# Interface mutations in an antibody Fv directed against a *Leptospira* guanylyltransferase

The target was a probable molybdenum cofactor guanylyltransferase from *Leptospira wolffii*. Its site was a surface of helices and loops on which basic side chains lay among aromatic and aliphatic ones. All structures and binding effects described here were computed, and none was measured.

Target sequence: MGSRDITRSIAGLILSGGYSSRMGRDKALLPFGKHHTFLSYTYYKLGRLIPSVFVSIRKDQEKTYSGLYPNYRFVSDEENGWEGPLKGILSLHSILKKEGREASVLVMPVDMPYVYSKTLSELILRFQASGKSVFYKTDEGLEPLCGLYDFSLLSSWQEEENRIEFSPKKRLENSTIECLELSTRERARFRNLNFPQDLKTKG

Starting Fv: VH: EVQLQESGPSLVKPSQTLSLTCSVTGDSVTDYPWSWIRKFPGNKLEYMGYIEIDGEIDYHPSLKSRISITRDTSKNQHYLQLSSVTTEDTATYYCANGMGEYWGEGTLVTVSA VL: DIVLTQSPATLSVTPGDSVSLSCRASQSVWNRLHWYQQKSHESPRLLIKYASQSVSGIPSRFSGSGSGTDFTLSINSVETEDFGMYFCQQDTLGSPTFGGGTKLEIK

A model of the two together, with the target as the first chain:
């Protein structure tokens, strides 16, 4: 087999396992227009950029999501020594590594449906050029839940004997990564939607 | 049931701007991404570009300098403009949703002096 | 641009035959390969999405297979209404492209 750029392979991961106790509902299944949910629209956008897209879910979502999206590939949150968003990210890393794939992971949260496809594709292009993890810097610092985690970084985290830091942001701040700036138009769209009134109203 | 209908001129002179309208019924123009596709003589299909539900636009690079895709939510329509046309732009023009589930009937546009 | 090469260019068959149409991509498109049918004087109709995923309202005699660069549309027991053009389309990173088409005609 000829050498392929396996180290530049990218898998997509949508983080949909979050639960808003304030709203008491699953953000991923909120409507986005008439024919999409936040999840299906996010899956559609990321899938145009990345050949393999996975959805990180909680175990209690598995039956419902498999029924609603029988053609999606899911990663359930299983015990792996990680907490929070890193649980899903490192679960996918492990699964792909067992399959012989040295894939970097482009992560996107389900509740940022307005992020431009160009904003996401810039992460991919910069990773292809540098081989380093790529993240956007917002007014609030790095956005760790919408960015690209390179394979080597995830491998080094997976091999840690004592895992005490579970904040992706803090881990990335102590890592060699590439930071990008958002344009004014991109900043306006780089936001989480947390309430129904955050959705655009149909005319 | 979603229905799409293209409208516009069937004959355009070289160097002019081709303008087409896609009228959407049965659903809102903001409920789908919308694409323009053309079919040349000889049965070759070319994807021209699209407008997303969120308003993001993407054009085929070969057309980027002379194409514009827009929508008007109050009229429930989306539009194609192609400037500086030549006889090589003669084709049947279709509008479709981004998943290709719904297509308009197509409209033949001939570019001829 | 990703080039999609369809073969054969023309396929002549008798109703009742089973056929396979090929689409080859110039680089991997993973499973982002879709099939369309276009009959004379009609608009294209989506038959198969994501290489093998069925589409509501499409007869079960249509099926798709493949991944990466090599894809096949199969039609079990061709019916008279199946004659026409068949196109593959990819929509991976970059601009979508179509294959040159295969004409399915009555022999």
């Amino acid at each position: 087999m000829g050498s392929r750029d396996i180290t530049r392979s990218i898998a997509g991961l949508i983080l949909s396992g979050g639960y808003s106790s304030r709203m008491g509902r699953d953000k991923a299944l909120l409507p986005f227009g008439k024919h999409h949910t936040f999840l299906s629209y996010t899956y559609y956008k990321l899938g145009r950029l990345i050949p393999s897209v996975f959805v990180s879910i909680r175990k209690d979502q598995e039956k419902t999501y498999s029924g609603l999206y029988p053609n999606y590939r899911f990663v359930s949150d299983e015990e792996n020594g990680w907490e929070g968003p890193l649980k899903g990210i490192l679960s996918l890393h492990s699964i792909l590594k067992k399959e012989g794939r040295e894939a970097s992971v482009l992560v996107m949260p389900v509740d940022m449906p307005y992020v431009y496809s160009k904003t996401l594709s810039e992460l991919i292009l910069r990773f292809q050029a540098s081989g380093k993890s790529v993240f956007y810097k917002t007014d609030e610092g790095l956005e760790p839940l919408c960015g690209l985690y390179d394979f080597s970084l995830l491998s080094s985290w997976q091999e840690e004997e004592n895992r005490i830091e579970f904040s992706p942001k803090k881990r990335l701040e102590n890592s060699t990564i590439e930071c990008l700036e958002l344009s004014t138009r991109e900043r306006a769209r780089f936001r989480n939607l947390n309430f129904p009134q955050d959705l655009k109203t149909k005319g | 049931e979603v229905q799409l209908q293209e409208s516009g001129p069937s004959l355009v002179k070289p160097s002019q701007t081709l303008s087409l309208t896609c009228s959407v019924t049965g659903d809102s123009v903001t409920d789908y991404p919308w694409s323009w596709i053309r079919k040349f003589p000889g049965n070759k299909l070319e994807y021209m570009g699209y407008i997303e539900i969120d308003g993001e636009i993407d054009y085929h690079p070969s057309l980027k300098s002379r194409i514009s895709i827009t929508r008007d939510t109050s009229k429930n329509q989306h539009y194609l403009q192609l400037s500086s046309v030549t006889t090589e732009d003669t084709a049947t023009y279709y509008c479709a949703n981004g998943m290709g589930e719904y297509w308009g009937e197509g409209t033949l546009v001939t570019v001829s002096a | 641009d990703i080039v999609l090469t369809q073969s054969p260019a023309t396929l002549s068959v008798t109703p009742g035959d089973s056929v396979s149409l090929s689409c080859r991509a110039s680089q991997s498109v993973w499973n982002r390969l879709h099939w369309y049918q276009q009959k004379s004087h009609e608009s294209p109709r989506l038959l198969i999405k994501y290489a093998s995923q069925s589409v509501s309202g499409i007869p079960s005699r249509f099926s798709g297979s493949g991944s990466g660069t090599d894809f096949t549309l199969s039609i079990n027991s061709v019916e008279t209404e199946d004659f026409g053009m068949y196109f593959c389309q990819q929509d991976t990173l970059g601009s979508p492209t179509f294959g040159g088409g295969t004409k399915l005609e009555i022999k």

Binder residues carry the prefix H: (heavy chain) or L: (light chain) and are numbered sequentially along each chain; target residues have no prefix. Each candidate was made from the best design so far, the working design, and compared with it.

## CDR-H2 and the surrounding loops

The first candidate, with leucine in place of H:Ile53 and glutamine in place of H:Asp58, was predicted to bind far more strongly. Like isoleucine, H:Leu53 rested against Phe32 and Tyr41. H:Gln58 grazed Lys118, whereas the aspartate had had no stable partner. The pose shifted, bringing H:Tyr50 and L:Trp30 onto Arg48 but breaking the salt bridge from H:Asp54 to Arg189. Neither CDR-H2 mutation could be credited alone, and both entered the working design.

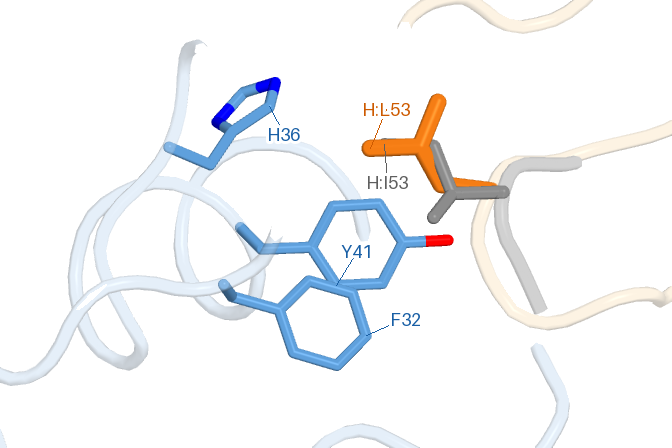
Leucine in place of H:Ile53 near Phe32, His36 and Tyr41, with the old side chain gray, the new one orange and target residues blue. Each close-up shows one of several predicted models, with close polar atoms joined by dashes; the discussion ignores those that don't recur across predictions.

In silico, glycine in place of H:Tyr32 with serine in place of L:Trp30 left affinity about the same. In CDR-H1, glycine gave up the tyrosine's hydrogen bond and packing with His35. In CDR-L1, tryptophan had covered Arg48 through Pro51, whereas serine reached only Pro51, hydrogen bonding to its backbone. New CDR-H1 contacts with Lys34, His35 and Tyr44 in a shifted pose may have compensated. The pair was not adopted.

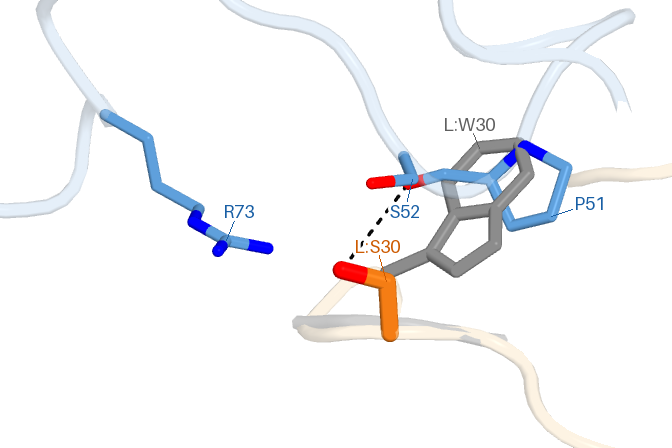
Serine in place of L:Trp30 near Pro51, Ser52 and Arg73, with the old binder laid onto the new pose.

Once valine stood in place of L:Thr92, predicted affinity was far lower. Both side chains only brushed Arg48 from CDR-L3, so the local contacts did not explain the drop. Elsewhere, L:Trp30 left Arg48, and H:Asp54 lost its hydrogen bond to Tyr41 and its contact with Tyr116, although it regained Arg189.

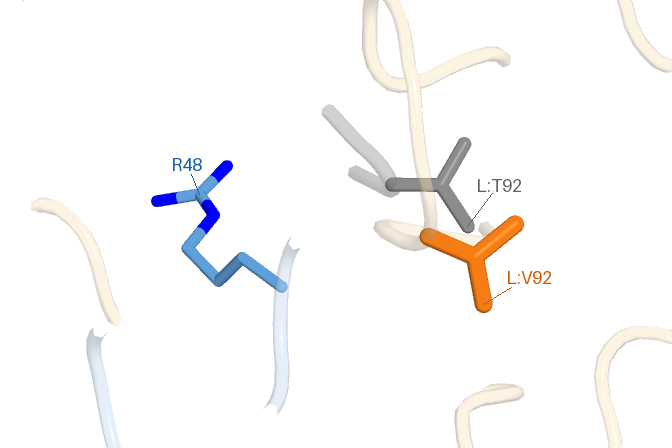
Valine in place of L:Thr92, beside Arg48.

With phenylalanine in place of H:Asp54 and asparagine in place of L:Trp30, the modelled interaction was greatly weakened. No reliable pose emerged. Removing both the salt bridge to Lys45 and the broad indole surface over Arg48 through Pro51 was a plausible cause.

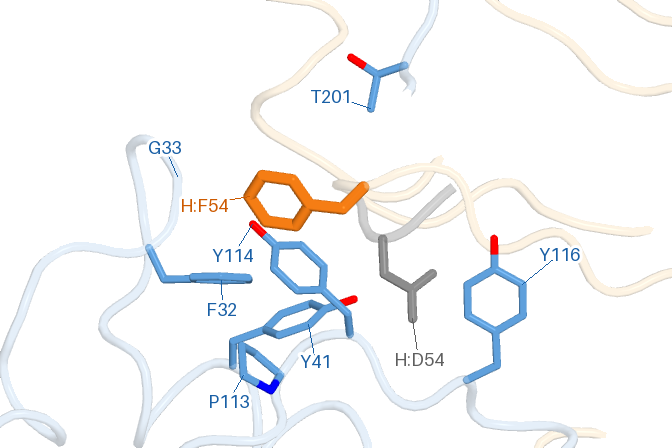
Phenylalanine in place of H:Asp54, with Phe32, Tyr41, Tyr114 and Tyr116.

The candidate with phenylalanine in place of H:Gly55 and glutamate in place of L:Asp91 was expected to bind far less strongly. The glycine had lain at the edge of Tyr116, and the backbone of L:Asp91 had hydrogen bonded to Arg48. Larger residues may have distorted either loop, but the complex was too uncertain to show this.

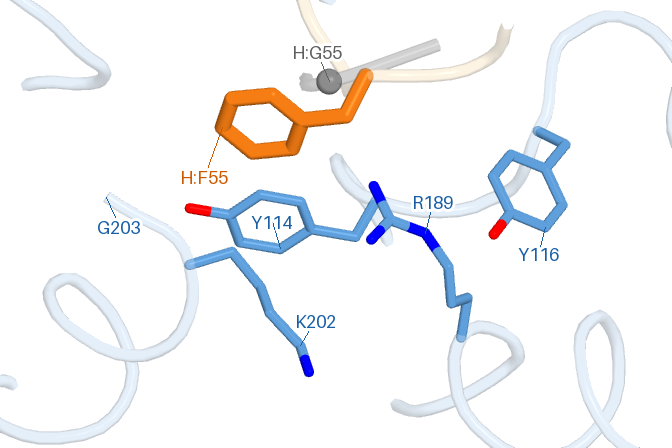
Phenylalanine in place of H:Gly55, with Tyr114, Tyr116 and Arg189.

## The surface around Arg48 and Pro51

In silico, leucine in place of L:Gly94 raised affinity. Glycine had scarcely reached Arg48, whereas leucine extended from CDR-L3 to Leu49, Ser117 and Lys118. Its nonpolar side chain probably filled unused space, outweighing the contact that neighbouring L:Leu93 lost with Leu49. The mutation was carried forward.

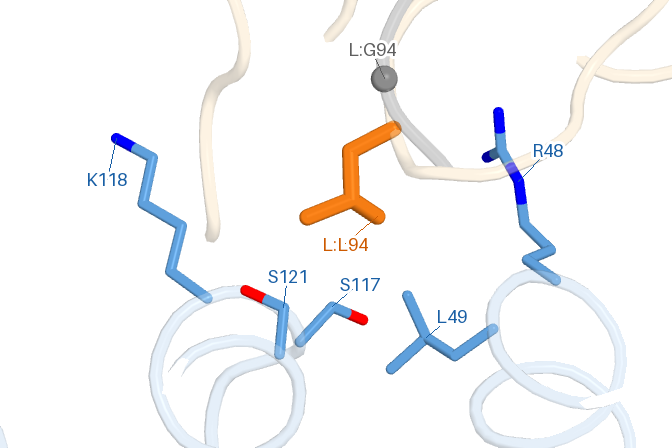
Leucine in place of L:Gly94, among Arg48, Leu49, Ser117 and Lys118.

With arginine in place of H:Asp54 and valine in place of L:Arg32, computed affinity was far lower. The binder could not be placed with confidence. Valine removed a positive charge close to Arg48, but also the long side chain that had lain against Gly47 and Arg48. The new arginine would presumably repel Lys45, formerly the aspartate's partner, although the two effects were not separable.

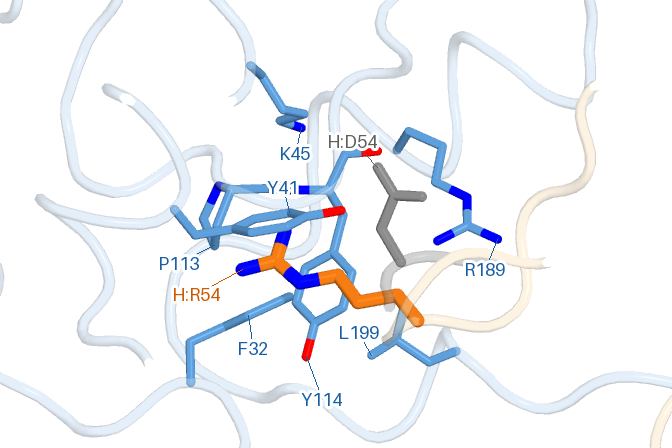
Arginine in place of H:Asp54, laid onto the earlier pose near Tyr41, Lys45 and Arg189.

In the candidate with asparagine in place of H:Asp31 and serine in place of L:Trp30, the predicted interaction was weakened. H:Asn31 still touched Lys34 but lacked the aspartate's hydrogen bond to its backbone. L:Ser30 again traded contact with four residues for packing and a hydrogen bond at Pro51 alone.

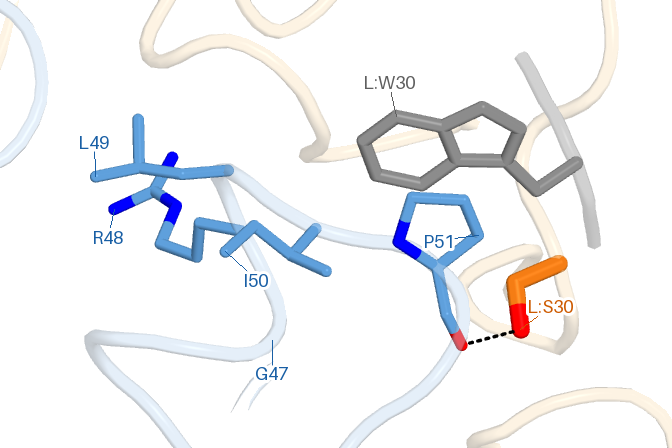
Serine in place of L:Trp30, beside the segment from Gly47 to Pro51.

On its own, serine in place of L:Trp30 was predicted to make binding far weaker. Only its packing against Pro51 survived, and H:Asp54 lost Tyr116. The large ring therefore seemed valuable, although the milder outcomes of both paired serine candidates suggested that its worth depended on the surrounding sequence and pose.

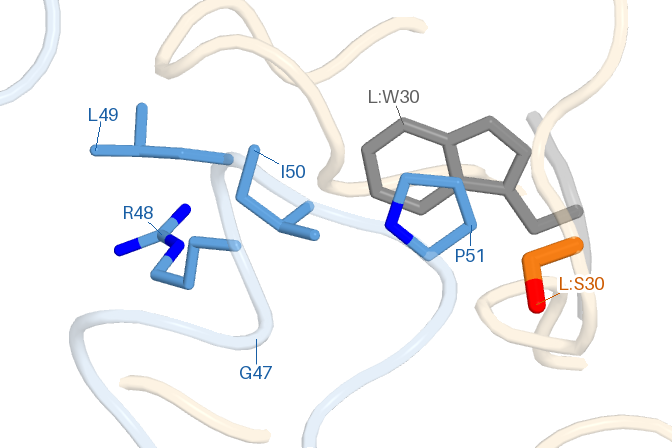
Serine in place of L:Trp30 as a single mutation, with Arg48, Leu49, Ile50 and Pro51.

## CDR-H2 at Phe32 and Tyr41

In silico, phenylalanine in place of H:Ile51 made little difference to affinity. Neither residue engaged the target steadily. H:Glu52 gained a hydrogen bond and packing with Tyr41 while H:Leu53 lost Phe32, perhaps an even exchange. The working design kept isoleucine.

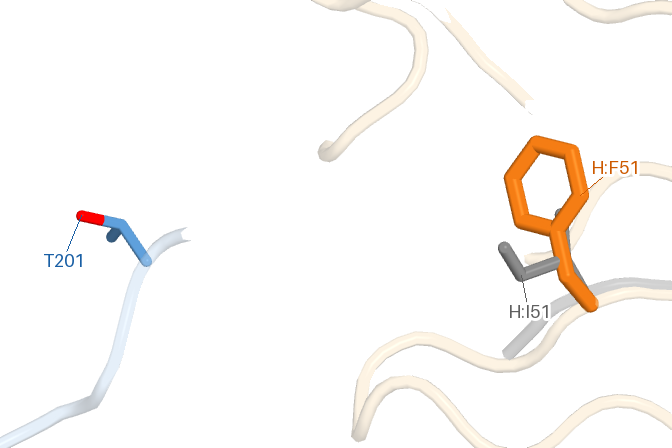
Phenylalanine in place of H:Ile51, with Thr201.

Once phenylalanine alone stood in place of H:Asp54, predicted affinity was lower. The ring settled among Phe32, Tyr41 and Tyr114, but the Lys45 salt bridge disappeared, as did the hydrogen bonds from this position's backbone to Tyr41 and Arg189. H:Leu53 also lost Phe32. Aromatic packing apparently could not repay the polar interactions.

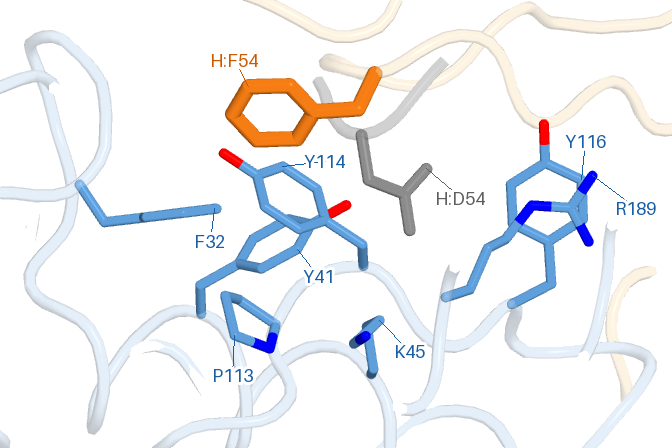
Phenylalanine in place of H:Asp54, among Phe32, Tyr41, Lys45, Tyr114 and Arg189.

## The light-chain loops and the CDR-H2 face

With phenylalanine in place of L:Thr92, the modelled interaction was strengthened. Threonine had grazed Arg48, and the ring made no lasting target contact, so the benefit was probably indirect. The pose shifted: H:Thr30 met His35, H:Pro33 met Arg48, and the backbone of H:Tyr32 hydrogen bonded to Tyr44. In exchange, H:Asp27 and H:Asp31 lost contacts with Lys34, and H:Tyr32 its bond to His35. Given the earlier result with valine, hydrophobicity alone was an unlikely explanation. The mutation joined the working design.

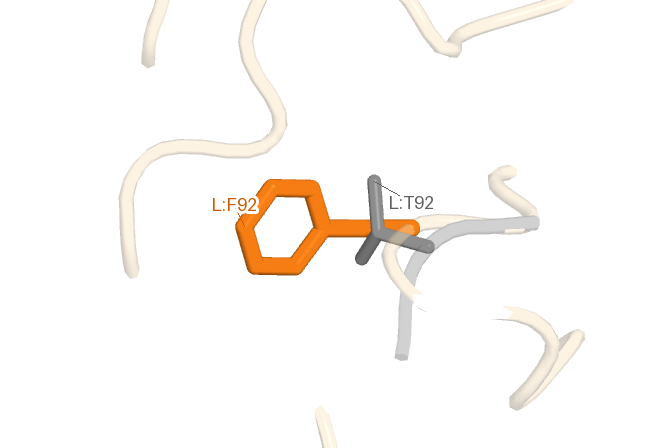
Phenylalanine in place of L:Thr92, with the old binder laid onto the new pose and no target residue close enough to draw.

The candidate with glutamate in place of H:Gln58 was expected to bind about as strongly. Both residues lay against Lys118, and the added negative charge produced no salt bridge. Glutamine was retained.

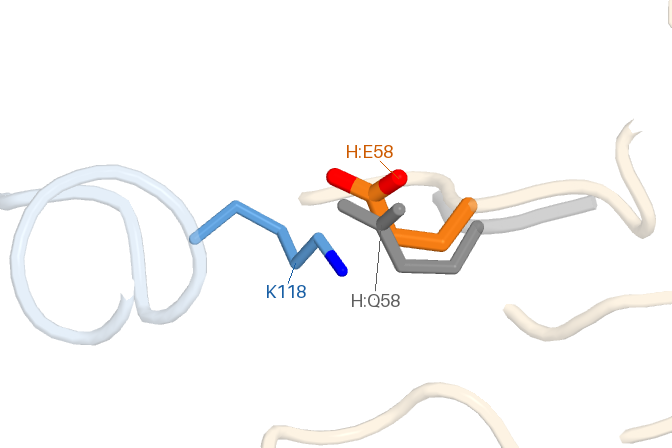
Glutamate in place of H:Gln58, beside Lys118.

In silico, phenylalanine in place of L:Trp30 lowered affinity sharply. Tryptophan had by now rested on Ile10 and Pro51, whereas the smaller ring moved to Ile6 and Thr7. In the altered pose, H:Thr30 left His35, H:Pro33 and L:Leu94 left Arg48, and L:Arg32 approached that residue's like charge. Aromatic character alone seemed insufficient here.

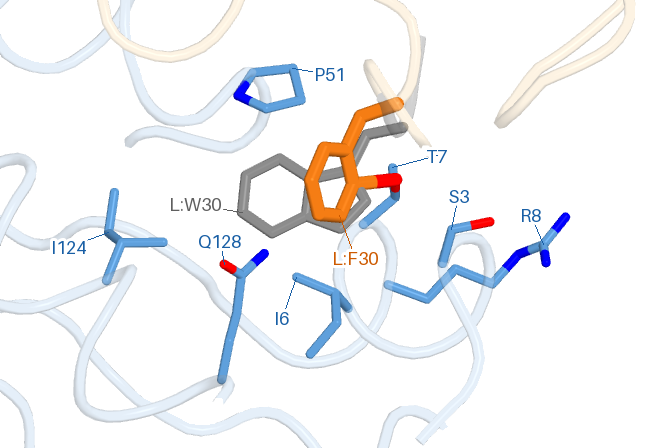
Phenylalanine in place of L:Trp30, near Ile6, Thr7 and Pro51.

With valine in place of H:Leu53 and glutamate in place of H:Asp54, computed affinity was far lower. The shorter valine kept Tyr41 but missed Phe32. The longer glutamate kept the salt bridge to Lys45 but not that to Arg189, and the CDR-H1 contacts rearranged as the pose moved. Side-chain length probably mattered at one or both positions.

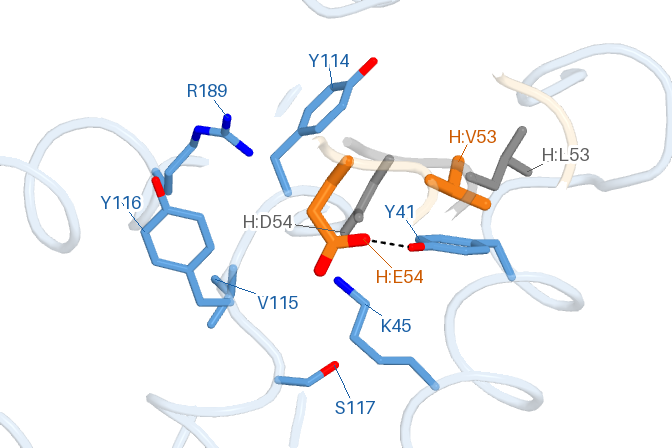
Valine in place of H:Leu53 and glutamate in place of H:Asp54, with Tyr41, Lys45, Tyr114 and Arg189.

In the candidate with aspartate in place of L:Arg32 and serine in place of L:Leu94, the predicted interaction was greatly weakened. Arginine had hydrogen bonded to the backbones of Gly47 and Arg48, and leucine had covered Arg48, Leu49 and Ser117. Short polar residues could presumably fill neither role, but there was no dependable pose to examine.

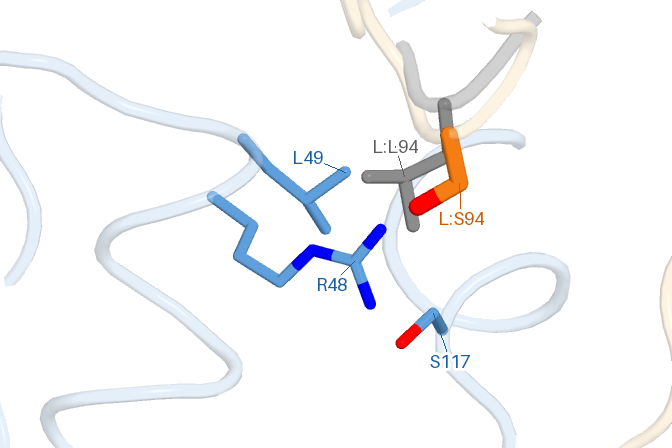
Serine in place of L:Leu94, with Arg48, Leu49 and Ser117.

## The interface as a whole

The best design carried H:Leu53, H:Gln58, L:Phe92 and L:Leu94. It was predicted to bind far more strongly than the starting Fv, through a confidently modelled interface.

Final Fv: VH: EVQLQESGPSLVKPSQTLSLTCSVTGDSVTDYPWSWIRKFPGNKLEYMGYIELDGEIQYHPSLKSRISITRDTSKNQHYLQLSSVTTEDTATYYCANGMGEYWGEGTLVTVSA VL: DIVLTQSPATLSVTPGDSVSLSCRASQSVWNRLHWYQQKSHESPRLLIKYASQSVSGIPSRFSGSGSGTDFTLSINSVETEDFGMYFCQQDFLLSPTFGGGTKLEIK

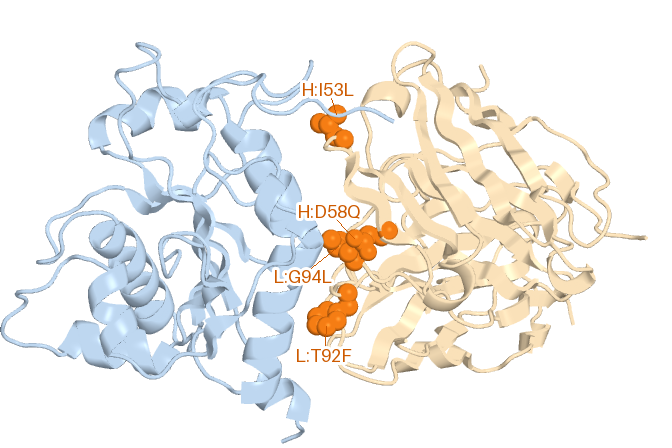
The final complex, with the target pale blue, the binder pale orange and the mutated side chains as orange spheres.

The predictions favored an acidic CDR-H2 against this basic site, with H:Asp54 bridging Lys45 and Arg189, H:Glu52 pairing with Arg48, and H:Glu56 bonding to the backbone of Ser117 and Lys118, although the two glutamates were never varied. Around these they favored nonpolar packing: leucine at H:53 against Phe32 and Tyr41, tryptophan at L:30 over Pro51, and leucine at L:94 against Leu49. Phenylalanine, unlike valine, suited L:92, apparently indirectly, while H:51 and H:58 tolerated some variation.

They disfavored a smaller residue at L:30 and replacement of the aspartate at H:54. Candidates that replaced L:Arg32 or enlarged H:Gly55 and L:Asp91 also fared poorly, though these mutations were examined only in pairs.